Designing a minibinder against a DUF6378 domain-containing protein

A tryptophan sits among leucine, isoleucine and methionine side chains on the helical surface of this DUF6378 domain-containing protein, with tyrosines and charged residues nearby. An 80-residue minibinder meets this site with its first and third helices. All structures and binding effects described here are computed, and none is measured.

Target sequence: MNDREKCLREACEIVNGARNQAYGNVEDNFDRIASLWSIYLDTAVTPIDVAMMMVLLKAARVSTGGVSHYDNYVDVAGYAACAYEITKEWNGESDESNRENLVRAN

Starting binder: NMMDEMFDAADEFLKEIRKAKSKEEGEKALANFMSTLDEIMAEAEAEEEEEDESGLSFFASDTLELLKIWGSLVFRKYFN

Predicted starting complex, target first:
């Protein structure tokens, strides 16, 4: 298994763990953050925008001395996956009930 | 959970900043908000230090940073 695959597998484990543990529903939290930022900016900020803000925070941490901090890269992948899932829910893709959670039995 | 606590603090800050009659009251509202966020995060970090697991802290840390930036910008919007 190469390092790219290892990074993506770690992101998968963390995103699934974050959803099932102390974070609550990550998408709901992004929506709450978006609502607060919409107040400041006087324009609609979406949960997807919040996920991208999180990606940019990680990029900034890399640039300020975290180049070898592999968690920054894993987190970027995790936030991107969260954003993608939100887009599917917003598009009303009811196959979300049939997505099987693929390798997770529930 | 700690996320609910952080968002509750943000809601309280909004109530206080909207009612503030002076820049000094606004500054106190912001300081209280910042202190509350730090306390919530410190409590959560102490618990994770026992387990040496980093998964929880990455999302909580990033959320806290965004909320602090937001709070400062809201304050400046009301008193600038």

Mutations are always in the binder, and each mutant is made from, and compared with, the best design so far.

1. Q: What do D4E and A10L, both in helix 1, do? A: Computed binding goes down sharply, and the starting design stays. Originally, binder D4 forms a salt bridge with target R32, and binder A10 lies against target L36. Both replacements are larger and may crowd the helix, but the mutant cannot be placed reliably, so the cause is uncertain.

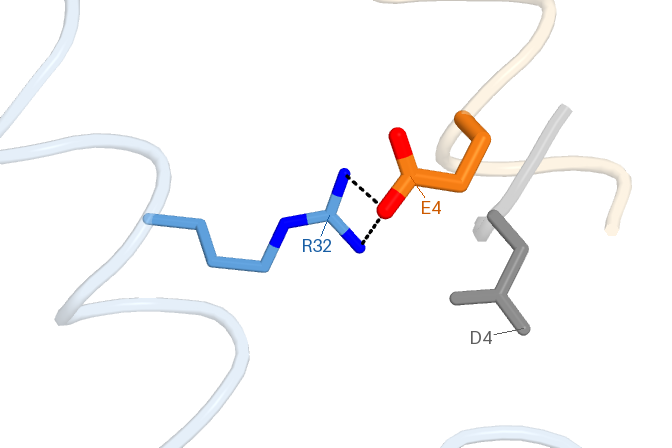
D4E near target R32, with the old side chain gray, the new one orange and the target blue. Only one of the repeated predictions is pictured each time, with dashes for its possible hydrogen bonds; the discussion ignores those that don't recur across predictions.

2. Q: How does the binder fare with S57K and F59W in helix 3? A: Predicted binding is about unchanged, and neither is kept. The tryptophan retains the phenylalanine's contacts with target V26, F30 and Y79, trading N29 for A18 and Y23. Binder S57 only grazes target Y23, and the lysine finds no lasting partner.

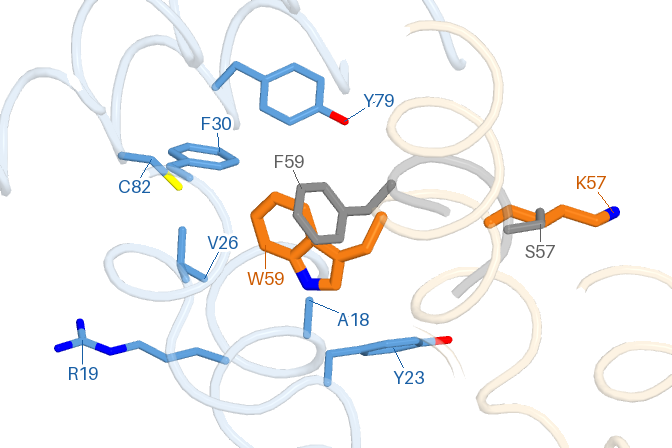
F59W and S57K, with target A18, Y23, V26, F30 and Y79.

3. Q: What follows from L56I and K77A in helix 3? A: The pair is expected to reduce affinity and is dropped. Isoleucine keeps little of the leucine's contact with target Y23. Alanine is too short and lacks the charge to replace the lysine's salt bridge to target D42 and hydrogen bond to the Y40 backbone. Either loss could matter.

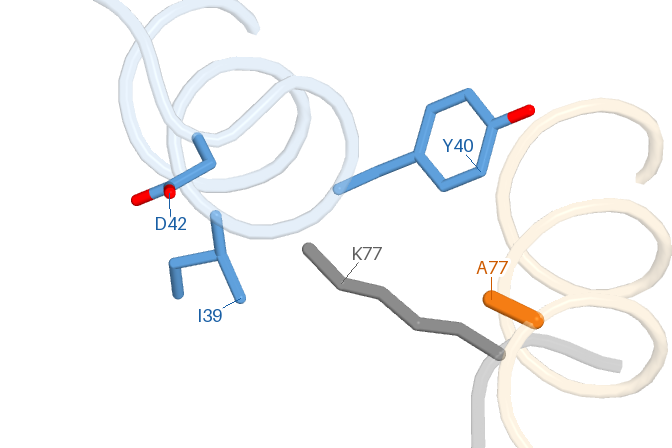
K77A, with target I39, Y40 and D42.

4. Q: What about W70F with L73Q, further along helix 3? A: The mutant is far inferior by the score and is discarded. Phenylalanine still covers target L36 and W37, but has no ring NH to replace the tryptophan's hydrogen bond to the L36 backbone. Glutamine hydrogen-bonds to target Y40 but gives up the leucine's contact with W37. The salt bridge from binder K77 also disappears.

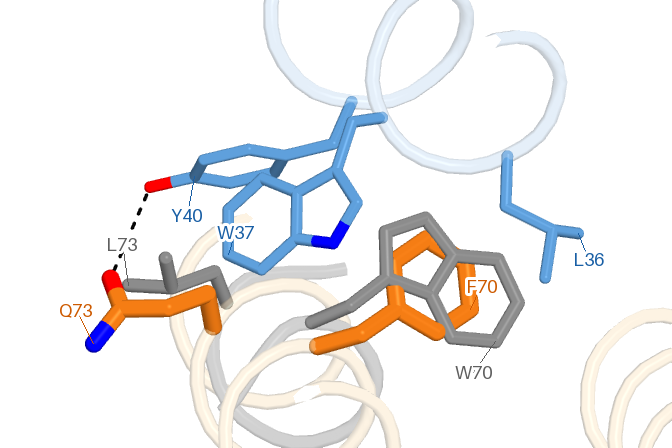
W70F and L73Q, with target L36, W37 and Y40.

5. Q: How do L56F and L73I affect the design? A: They are predicted to weaken binding greatly and are not kept. The original leucines rest on target aromatics, position 56 on Y23 and position 73 on W37 and Y40. Both replacements are hydrophobic but differently shaped. With no dependable model of the complex, contacts cannot explain the result.

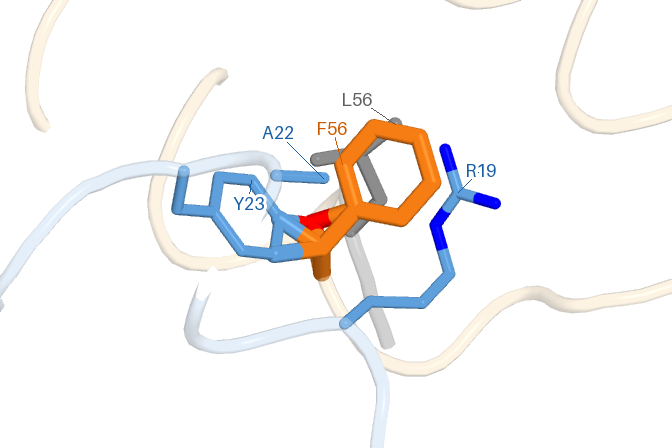
L56F, with target R19, A22 and Y23.

6. Q: What does F59W do alone? A: Computed binding goes up, and this becomes the best design so far. The larger ring lies against target Y23, V26 and Y79, leaving N29 and F30. Binder S57 now settles on target Y23, and binder F58 reaches target V15. Tryptophan seems to fill this aromatic patch better, which suggests that S57K cancels the benefit in mutant 2.

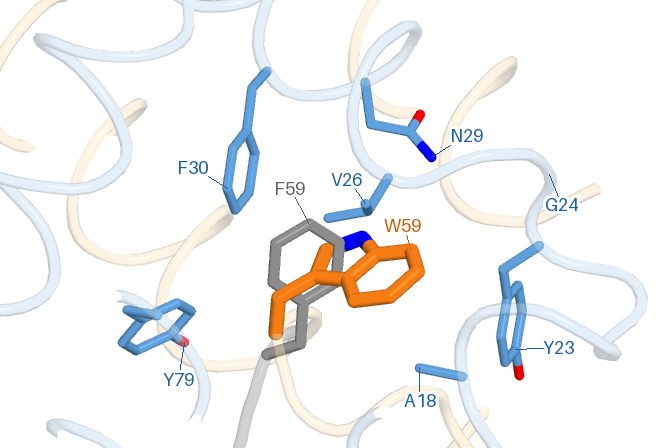
F59W, with target Y23, V26, N29, F30 and Y79.

7. Q: What is the effect of L73M and K77F? A: This is expected to be a much weaker binder, and it is set aside. Before mutation, binder L73 touches target W37 and Y40, while binder K77 lies along Y40 and hydrogen-bonds to its backbone. A phenylalanine side chain cannot make that bond, but the mutant's placement is too uncertain to show what changes.

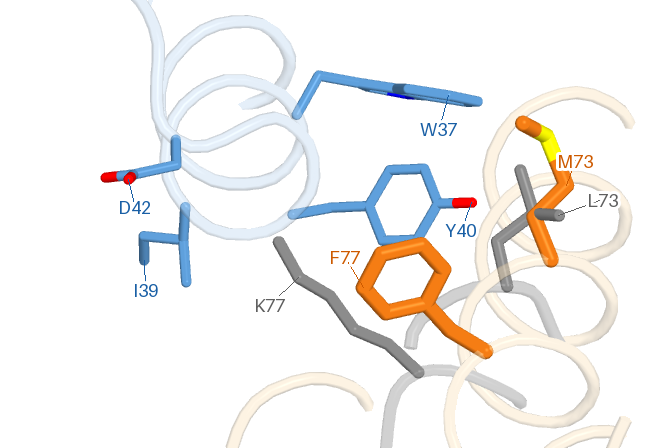
L73M and K77F, with target W37, I39, Y40 and D42.

8. Q: What happens with W70V? A: Computed binding falls steeply, so the tryptophan stays. Valine still touches target L36 and W37, but offers less surface and no hydrogen bond to the L36 backbone. Binder F7, L66 and V74 lose contacts too, suggesting that the large ring helps seat its neighbors.

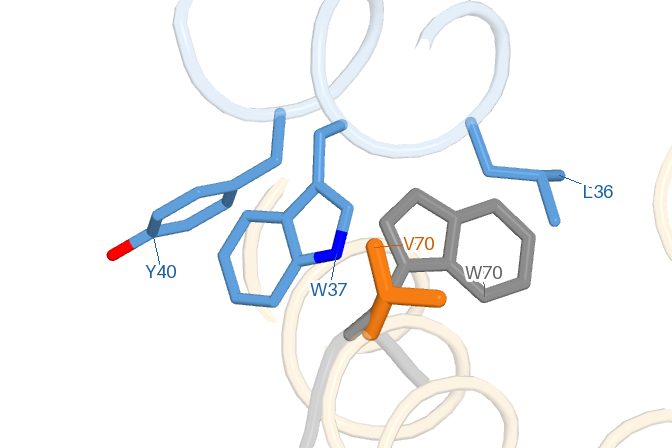
W70V, with target L36, W37 and Y40.

9. Q: How do S54R and L73G, both in helix 3, fare? A: Together they are expected to enhance affinity, and both are carried forward. Where serine has no regular partner, arginine forms salt bridges with target D71 and D75. Glycine gives up the leucine's contact with target W37 and scarcely meets Y40, which binder W70 now reaches. Charge pairing and extra room are both plausible reasons.

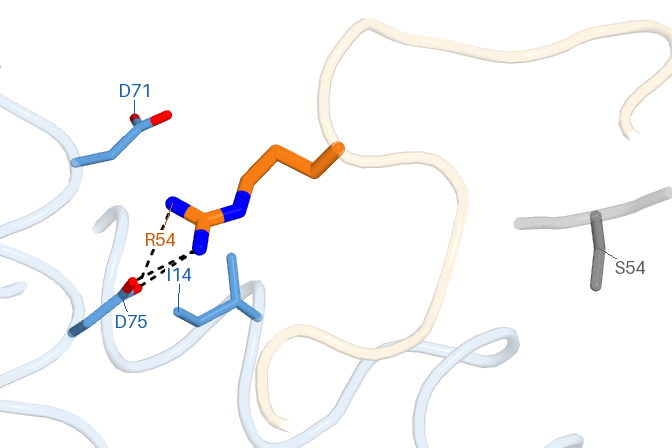
S54R, with target I14, D71 and D75, the old binder laid onto the new pose.

10. Q: What comes of R54K and L56Q? A: The mutant is about level by the score and is not adopted. Lysine loses the arginine's salt bridges, and its backbone takes over from binder G55 in hydrogen-bonding to target R19. Glutamine only brushes target Y23. The contacts do not explain the tie, which cautions against crediting those salt bridges alone for mutant 9.

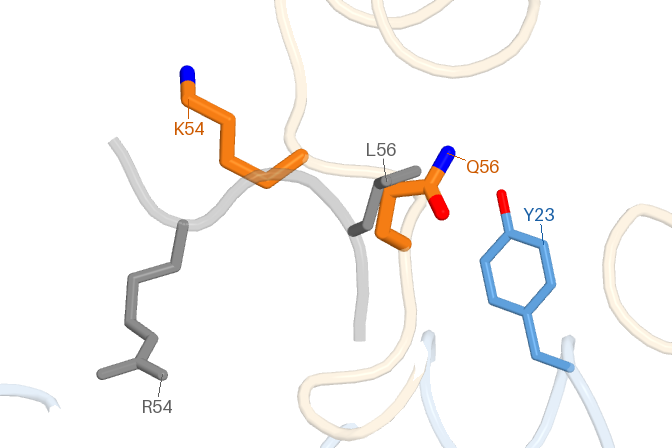
R54K and L56Q, with target Y23, the old binder laid onto the new pose.

11. Q: What do G55A and V74I in helix 3 do? A: They are predicted to strengthen binding, and both join the best design so far. Isoleucine keeps the valine's contact with target Y40 and extends to I39. Alanine loses the glycine's backbone hydrogen bond to target R19, while the backbone of binder L56 gains one to target Y23. Fuller hydrophobic contact or alanine's preference for helices could be responsible.

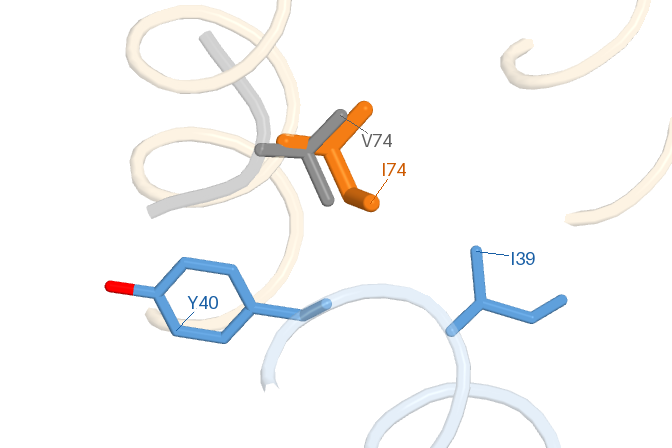
V74I, with target I39 and Y40.

12. Q: How does L66E, midway along helix 3, fare? A: It is expected to reduce affinity, and leucine is retained. The leucine nestles against target M53 and M54, with a backbone hydrogen bond to W37. Glutamate also bonds to W37 and touches M54, but loses M53. A charge is probably costly in such greasy surroundings.

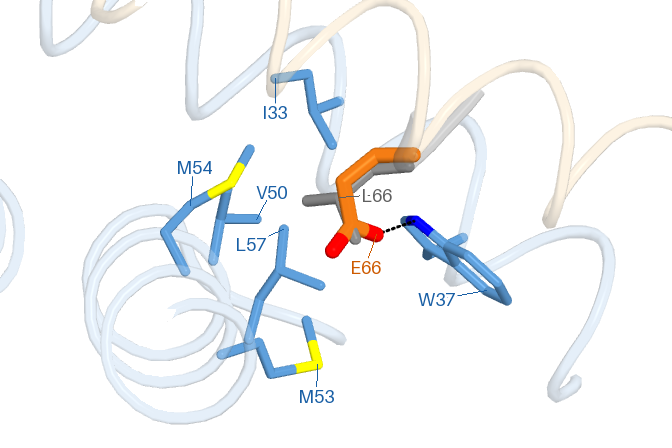
L66E, with target W37, M53 and M54.

13. Q: What does W59F do in the current design? A: Computed binding goes down, so W59 remains. Here the tryptophan touches target V15, N20, Y23, V26 and C82 and hydrogen-bonds to N20. Phenylalanine lies against target V26, N29 and F30 without that bond. As in mutant 6, the larger ring appears to fit better.

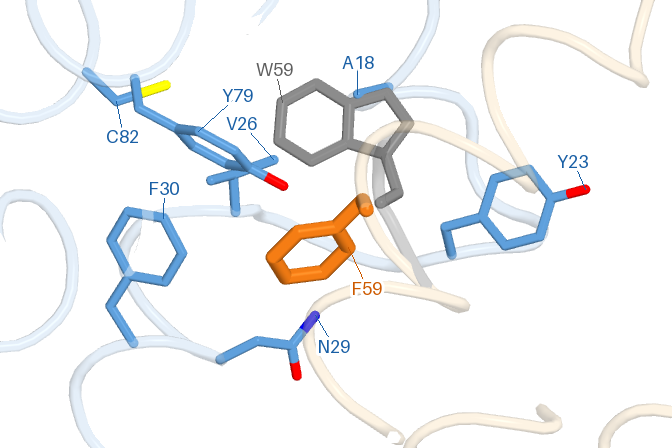
W59F, with target Y23, V26, N29, F30 and C82.

14. Q: What follows from M3W in helix 1 and D62I in helix 3? A: The result is far inferior by the score and is discarded. Binder D62 forms salt bridges with target K58 and R61 and a hydrogen bond with Y79, whereas isoleucine makes no lasting contact. Tryptophan touches target I33 instead of the methionine's Y23 and N29. Losing the polar network is a likely cause, though M3W may contribute.

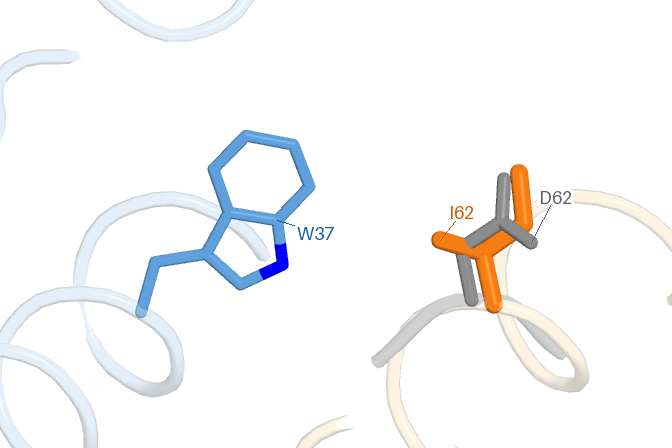
D62I, with target W37, the old binder laid onto the new pose.

15. Q: And W70I? A: It is predicted to weaken binding and is not kept. Isoleucine touches target L36 and W37 but loses Y40 and the hydrogen bond to the L36 backbone. Phenylalanine and valine lack that bond too, so hydrophobic contact alone seems insufficient here.

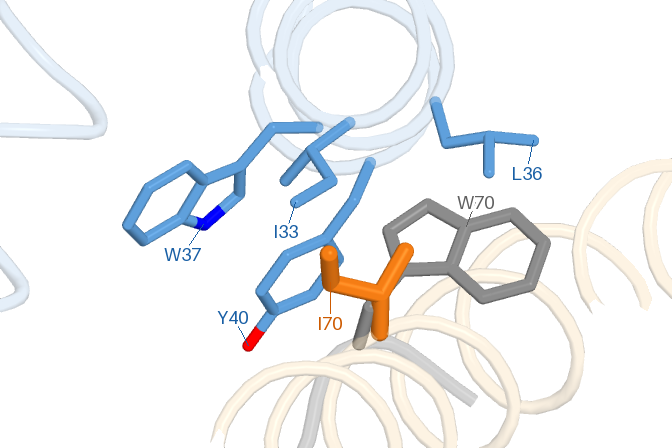
W70I, with target I33, L36, W37 and Y40.

16. Q: What do D4E and L66K do together? A: Computed binding drops sharply, and both are rejected. No trustworthy arrangement of the complex emerges. Lysine would put a charge where leucine meets target M53 and M54, echoing mutant 12. However, D4E alters the partner of target R32 and also appears in mutant 1, so either could be responsible.

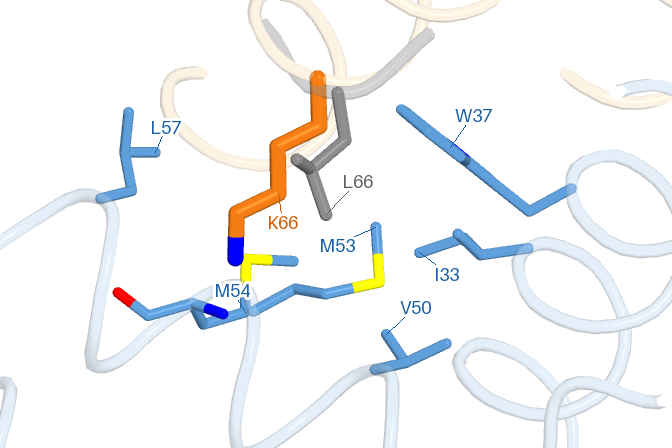
L66K, with target W37, M53 and M54, the mutant laid onto the earlier design's pose.

17. Q: How do F7W in helix 1 and D62E fare? A: The mutant is expected to be a weaker binder and is dropped. Tryptophan keeps the phenylalanine's contacts with target N29, R32 and I33, while binder D11 replaces D4 as the partner of R32. Glutamate keeps the salt bridges to target K58 and R61 but loses the hydrogen bond to Y79. Added size may disturb the fit at either position.

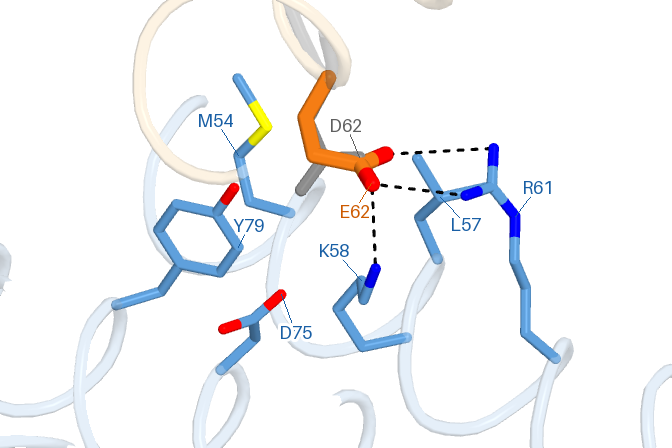
D62E, with target K58, R61, D75 and Y79.

18. Q: What about F7N with D52E in helix 3? A: They are expected to reduce affinity greatly, and neither is kept. Small, polar asparagine touches only target R32, giving up the ring's contacts with N29 and I33. Glutamate, despite its matching charge, loses the aspartate's salt bridge to target R19. Both losses may count.

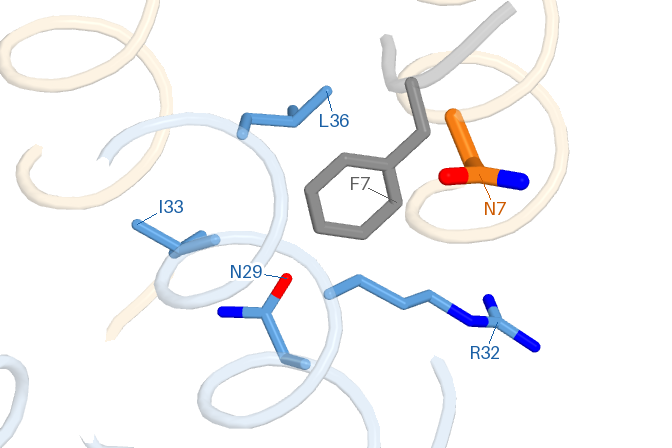
F7N, with target N29, R32, I33 and L36.

19. Q: What is the effect of A10E in helix 1 and T63M in helix 3? A: They are predicted to weaken binding greatly and are discarded. Glutamate replaces alanine against target L36, putting a charge beside a hydrophobic side chain. Methionine extends from the threonine's partner, target I33, to N29, F30 and M54, while binder L14, L56 and F58 lose contacts. Either a poorly placed charge or crowding could explain this.

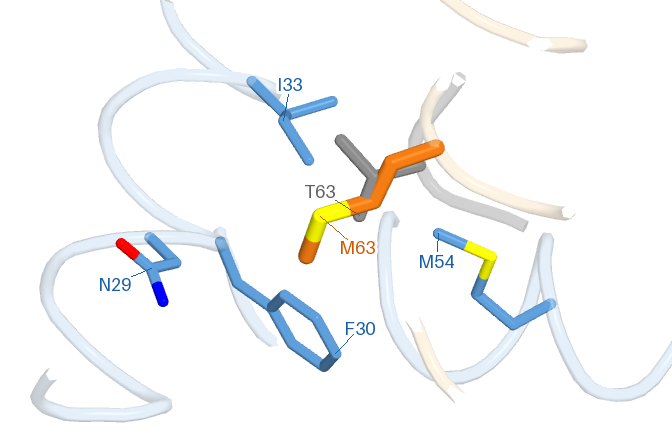
T63M, with target N29, F30, I33 and M54.

The overall best is mutant 11, carrying S54R, G55A, F59W, L73G and V74I. It is far superior to the start by the score, and its interface is predicted with confidence.

Final binder: NMMDEMFDAADEFLKEIRKAKSKEEGEKALANFMSTLDEIMAEAEAEEEEEDERALSFWASDTLELLKIWGSGIFRKYFN

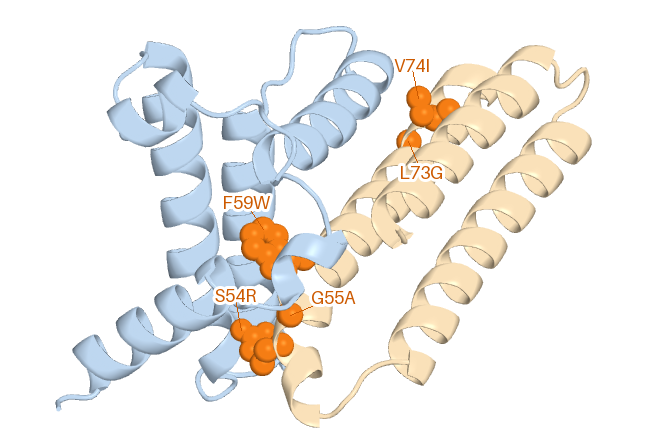
The whole final complex, with the target pale blue, the binder pale orange and side chains that differ from the start as orange spheres.

The predictions most clearly favor tryptophan at two binder positions: 59, against target Y23 and V26, and 70, against target L36 and W37. Each supplies a broad ring and a hydrogen bond. Between them, position 66 suits a hydrophobic residue, leucine, against target M53 and M54. Binder F58, never varied, lies against target I14, V15 and Y79.

Evidence from paired mutations is less certain. It favors aspartate at binder position 62 for target K58, R61 and Y79, lysine at 77 for target Y40 and D42, and phenylalanine at 7 for target I33. It also supports R54 with G73, and A55 with I74, in the binder. The predictions advise against smaller side chains at 59 or 70, charge at 66 and probably bulk at 10. Even lengthening aspartate to glutamate, at 4, 52 or 62, appears only in mutants with lower computed binding.